Researcher: The most distinctive residue of this site is the tryptophan just before the active-site cysteines of our target, a Bacteroidota thioredoxin.

Target: MTQVTDSNYKEILSANAVCMFDFSATWCGPCKKLAPIVEEVAKEYEGRAFVGKVDVDDSPEFTDLVGVRNVPTVVFYKNGELQADRLIGASDKSALTAKLNALL

Starting 78-residue minibinder: ERYRYEFRLGENDYIYILKNGEPIFEGDAAAILKDKKKFSELMERVRAEILAQGEESEEDPDEFQQRLWRIFRRLRRQ

How do they meet?

Modeller: Binder helices 2 and 3 flank that tryptophan, the target's W27, and reach nearby loops and acidic residues. All structures and binding outcomes here are computed, and none is measured.

Researcher: Each round alters the running best, initially the starting design. Does R47K make a better binder?

Modeller: No, they are predicted to be on par. In helix 2, arginine only grazes target W27 and G29, and lysine grazes just G29, so little seems at stake. Binder Q65 also loses its hydrogen bond to W27's backbone.

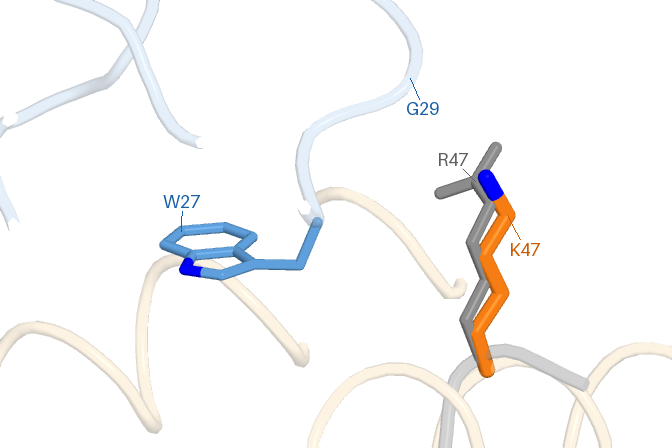
R47K near target W27 and G29, with the old side chain gray, the new one orange and target residues blue. Here and below, any dashes link polar atoms that lie close in one sampled model; the discussion ignores those that don't recur across predictions.

Researcher: Does F39W+R77K do anything to binding?

Modeller: Not really, it is modelled as neutral. In helix 2, tryptophan gives up packing on target W27 but adds a hydrogen bond to D57, while binder S40 loses one to target T26. In helix 3, lysine keeps the salt bridge to target D64. Gains and losses may cancel.

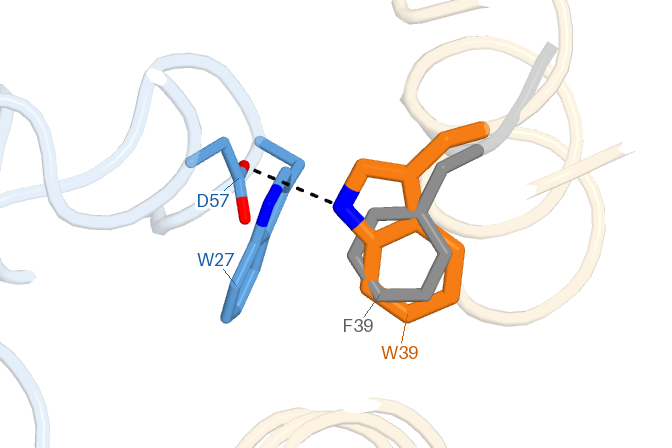
F39W with target W27 and D57.

Researcher: Could Q65F+R70M cost the binder some grip?

Modeller: Yes, the predicted grip loosens sharply, and no reliable pose emerges. In helix 3, Q65 hydrogen-bonds to the backbone of target W27, and R70 to target N70 and the backbone of R69. Neither nonpolar replacement can do that, a plausible cause, though I cannot divide the blame.

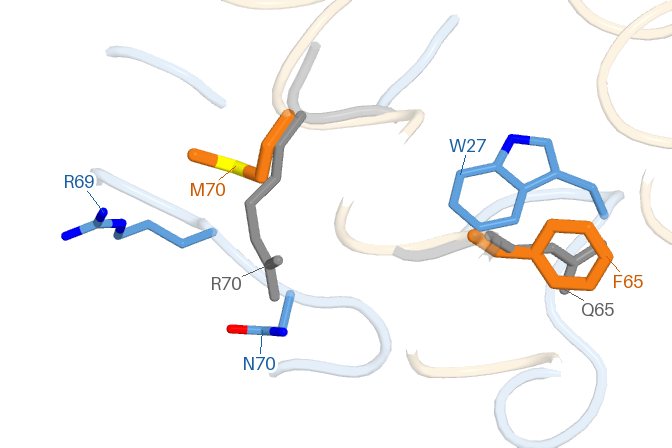
Q65F+R70M with target W27, R69 and N70.

Researcher: Is the M43V+E44I version a better binder?

Modeller: No, it is predicted to be poorer. Both helix 2 positions still touch target W27, but the salt bridge from E44 to target K32 goes. Binder F39 and S40 also lose contact with target D57 and T26, respectively. Two beta-branched residues may sit awkwardly in this helix.

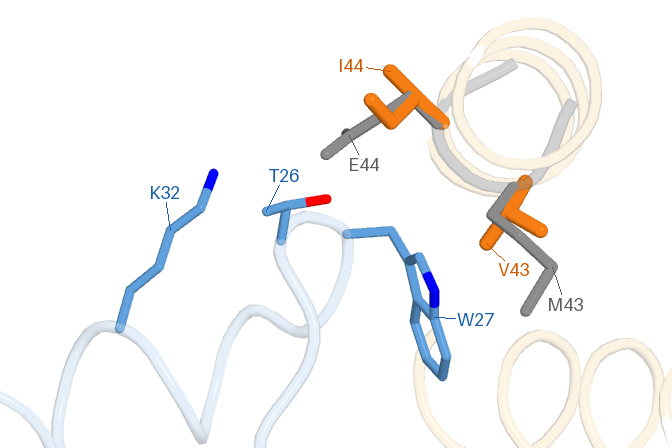
M43V+E44I with target T26, W27 and K32.

Researcher: Does W69R+R77E affect binding?

Modeller: Yes, it greatly weakens predicted binding, leaving no trustworthy pose. Binder W69, in helix 3, lies against target W27, V56, T63, V68, R69 and N70. Arginine would put a charge into that partly greasy patch, while glutamate at 77 would face the like-charged target D64. Either could hurt.

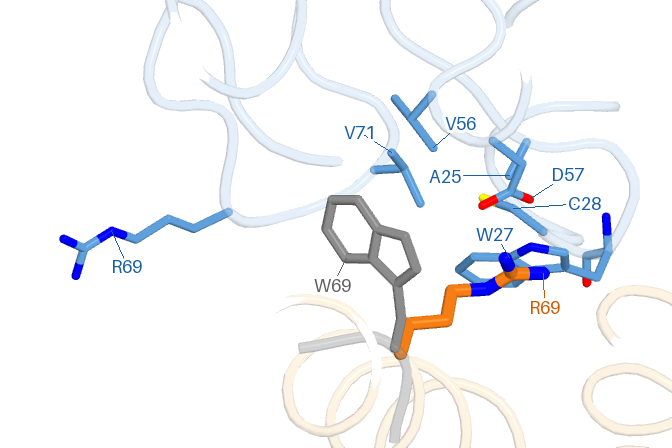
W69R laid onto the earlier pose, with target A25, W27, C28, V56, D57, R69 and V71.

Researcher: Could K36R loosen the grip?

Modeller: No, the modelled grip stays as before. This helix 2 lysine forms salt bridges with target D55 and D58. Arginine keeps the D58 bridge and the packing on D57 and D58, which apparently suffices.

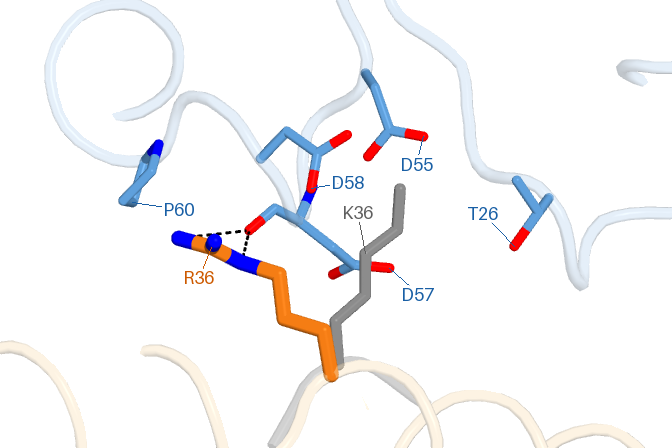
K36R with target T26, D55, D57, D58 and P60.

Researcher: Does Q66N+R73Q beat the running best?

Modeller: Yes, it is the better binder in the predictions and becomes the running best. In helix 3, the shorter N66 retains the hydrogen bond to target V71's backbone and adds packing on N70. Q73 trades contact with target T63 and a D64 salt bridge for a hydrogen bond to V68's backbone. Binder R70 also settles against target R69. The amides may suit this loop's exposed backbone, but neither can be credited alone.

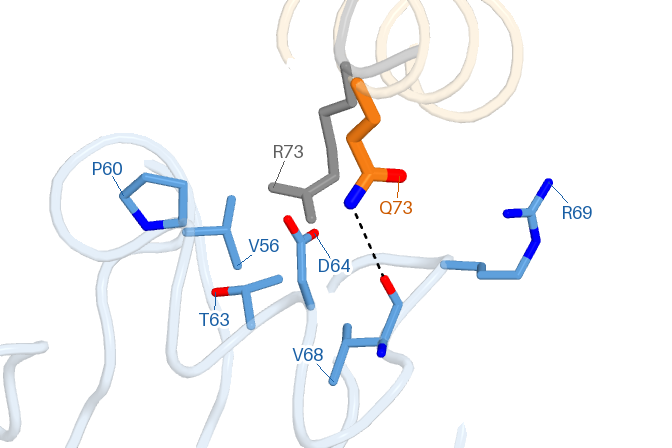
R73Q with target V56, P60, T63, D64, V68 and R69.

Researcher: Does W69F do anything to binding?

Modeller: Yes, it strengthens computed binding and is carried forward. Phenylalanine keeps target W27, V56 and R69 but lets go of T63, V68, N70 and V71, and binder K36 loses its bridge to target D55. Those losses don't explain a gain; perhaps a smaller, wholly nonpolar ring fits more comfortably.

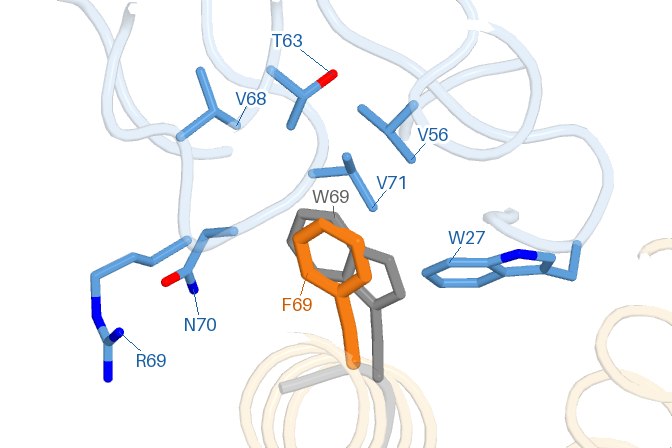
W69F with target W27, V56, T63, V68, R69, N70 and V71.

Researcher: Could R74E cost any grip?

Modeller: No, the predicted grip holds level. In helix 3, it replaces a like-charge approach to target R69 with a salt bridge. Solvent exposure may make that pairing worth little.

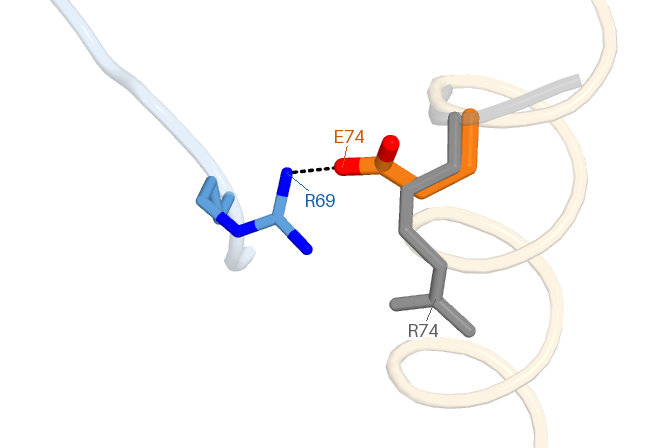
R74E with target R69.

Researcher: Is F39L+R74E an improvement?

Modeller: No, it is on par in the predictions. Leucine keeps target D57 but loses W27, and E74 has no lasting contact here. Binder K36 regains target D55 and binder F69 touches target N70, possibly compensating.

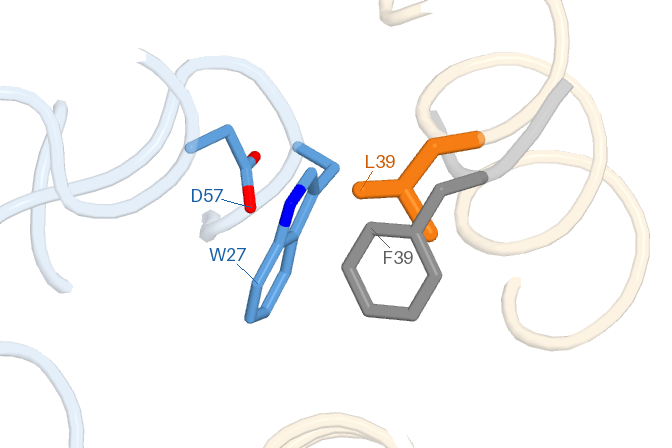
F39L with target W27 and D57.

Researcher: Does R77K alone affect binding?

Modeller: Not really, the computed effect is neutral. The salt bridge to target D64 fades to a glancing contact, suggesting that it contributes little.

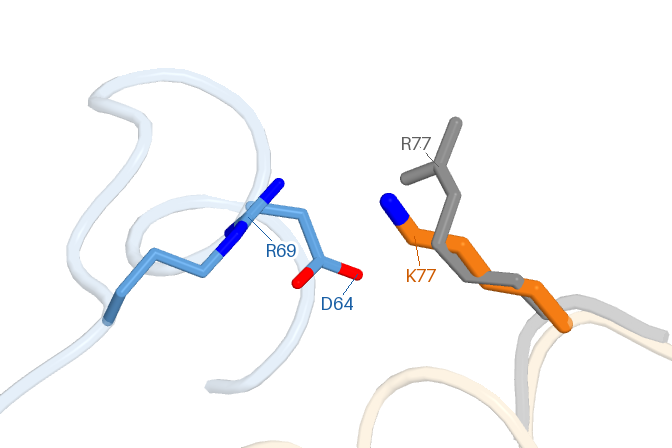
R77K with target D64 and R69.

Researcher: Could D13R+F25V loosen the grip?

Modeller: No, the predicted grip tightens, giving a new running best. Neither position, in a binder loop and strand 3 respectively, holds a contact with the target before or after. Binder K36 recovers its bridge to target D55, but that also happened with no gain under F39L+R74E. The contacts leave this unexplained.

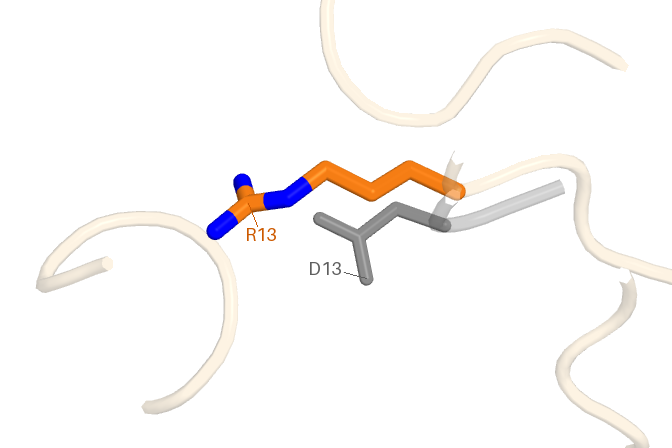
D13R, with no target residue near enough to draw.

Researcher: Does F39L+R77K make a better binder?

Modeller: No, the two are modelled as on par. Leucine again keeps only target D57, lysine just brushes D64, and binder F69 picks up target N70. Position 39 evidently need not be aromatic.

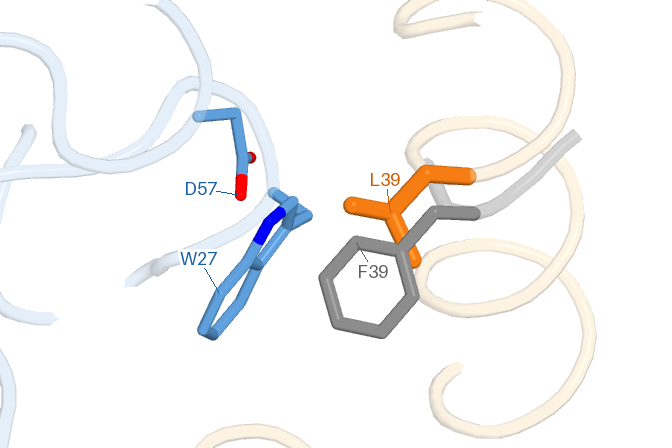
F39L with target W27 and D57.

Researcher: Does F69H do anything to binding?

Modeller: Yes, it weakens predicted binding severely. Histidine still meets target W27 and V56 but loses R69, and binder R70 loses its hydrogen bond to that residue's backbone. Since tryptophan and phenylalanine both do far better, I infer that the patch wants a hydrophobic ring.

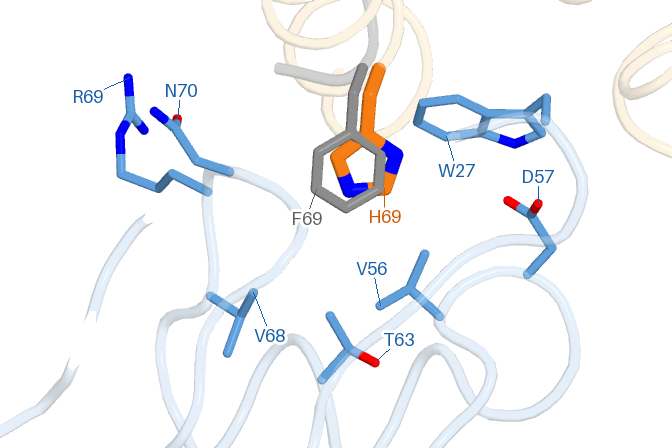
F69H with target W27, V56, D57, T63, V68, R69 and N70.

Researcher: Could S40Q+R77K cost some grip?

Modeller: No, the expected grip is unchanged. In helix 2, serine hardly reaches target T26 and W27, whereas glutamine packs on W27 and hydrogen-bonds to D57. However, binder K36 loses its target D55 bridge and D58 packing, and K77 only skims target D64. It looks like an even exchange.

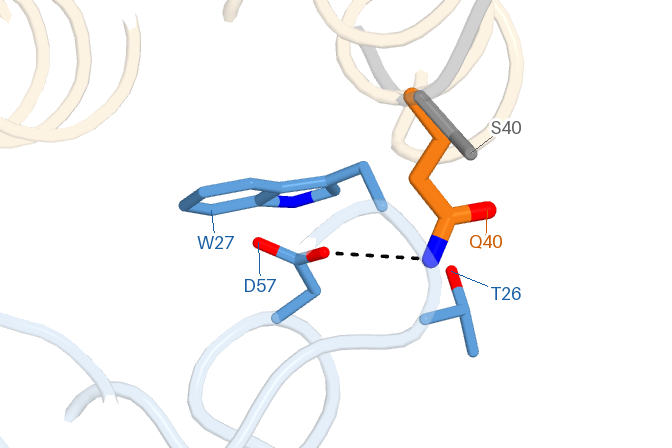
S40Q with target T26, W27 and D57.

Researcher: Is the R70W version a better binder?

Modeller: No, it is predicted to be poorer. Tryptophan removes a like-charge clash with target R69 and still packs there, but forfeits the hydrogen bonds to that backbone and to N70. Binder Q73 loses its bond to target V68 too, although binder R76 gains contact with target P60. The hydrogen bonds seem to outweigh the repulsion.

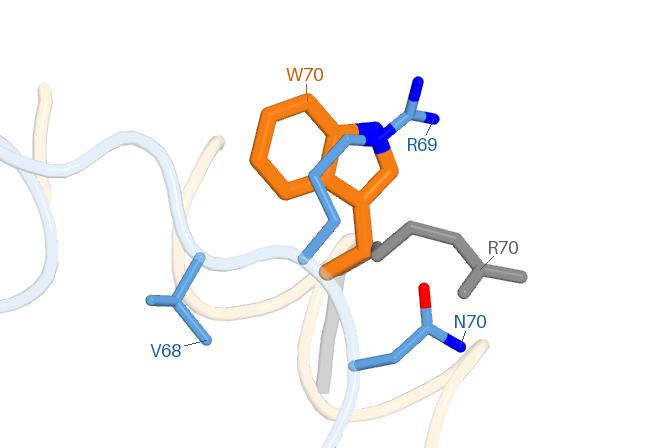
R70W with target V68, R69 and N70.

Researcher: Does N12D+S40Q affect binding?

Modeller: Not really, it is computed to be neutral. Binder loop position 12 makes no lasting target contact either way. Q40 again engages target W27 and D57 while binder K36 loses target D55, so they may compete for this acidic corner.

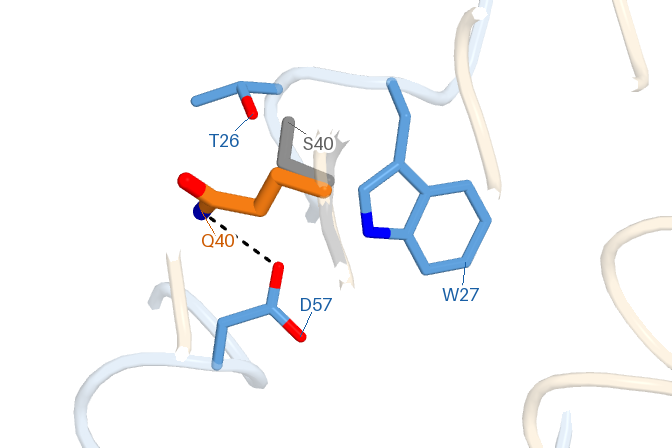
S40Q with target T26, W27 and D57.

Researcher: Could F39V+M43L loosen the grip?

Modeller: Yes, the predicted grip loosens. Valine loses both target W27 and D57, L43 still meets W27, and binder K36 loses target D55. Valine may be too short, but both pairs that replace M43 fare worse, so either change could be responsible.

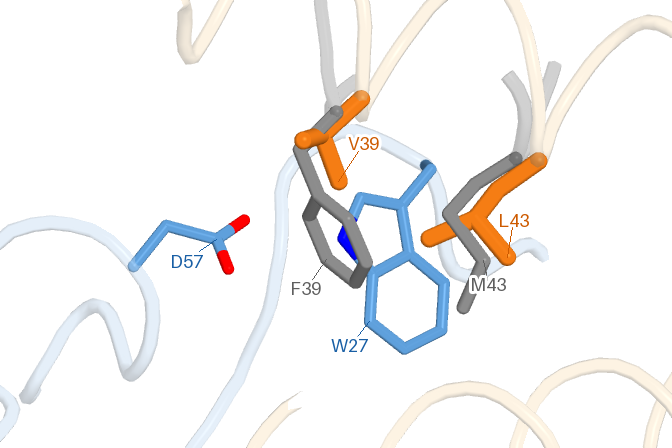
F39V+M43L with target W27 and D57.

Researcher: Which design is best overall?

Modeller: The one carrying Q66N+R73Q, W69F and D13R+F25V. It is predicted to bind far better than the start, with a confidently modelled interface.

Final sequence: ERYRYEFRLGENRYIYILKNGEPIVEGDAAAILKDKKKFSELMERVRAEILAQGEESEEDPDEFQNRLFRIFQRLRRQ

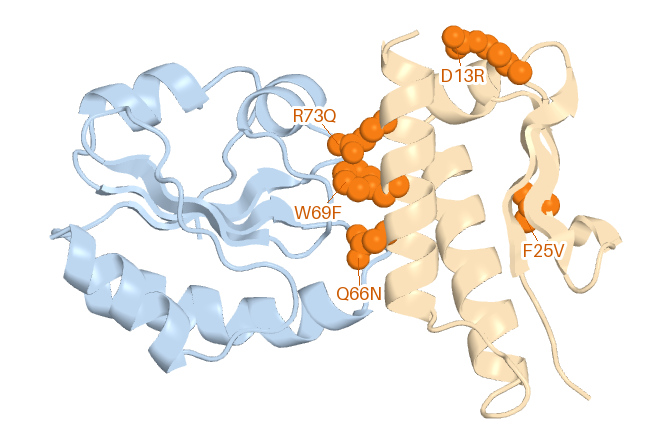
The final complex, with the target pale blue, the binder pale orange and side chains that differ from the start as orange spheres.

Researcher: So what does this target want from a binder?

Modeller: The predictions favor surrounding target W27 with binder F39, M43, E44, Q65 and a hydrophobic ring at 69, where phenylalanine does best and also reaches target V56. Position 39 tolerates leucine or tryptophan. Along the target loop from V68 to V71, they favor hydrogen-bonding side chains: binder N66, R70 and Q73. Binder K36 and R77 meet target aspartates, with either lysine or arginine serving, while extra contacts from 40 or 74 bring no clear gain.

They argue against histidine at 69 and tryptophan at 70. Less certainly, because these changes come in pairs, avoid arginine at 69, an acid at 77, nonpolar residues at 65 and 70, and shorter branched side chains at 39, 43 and 44.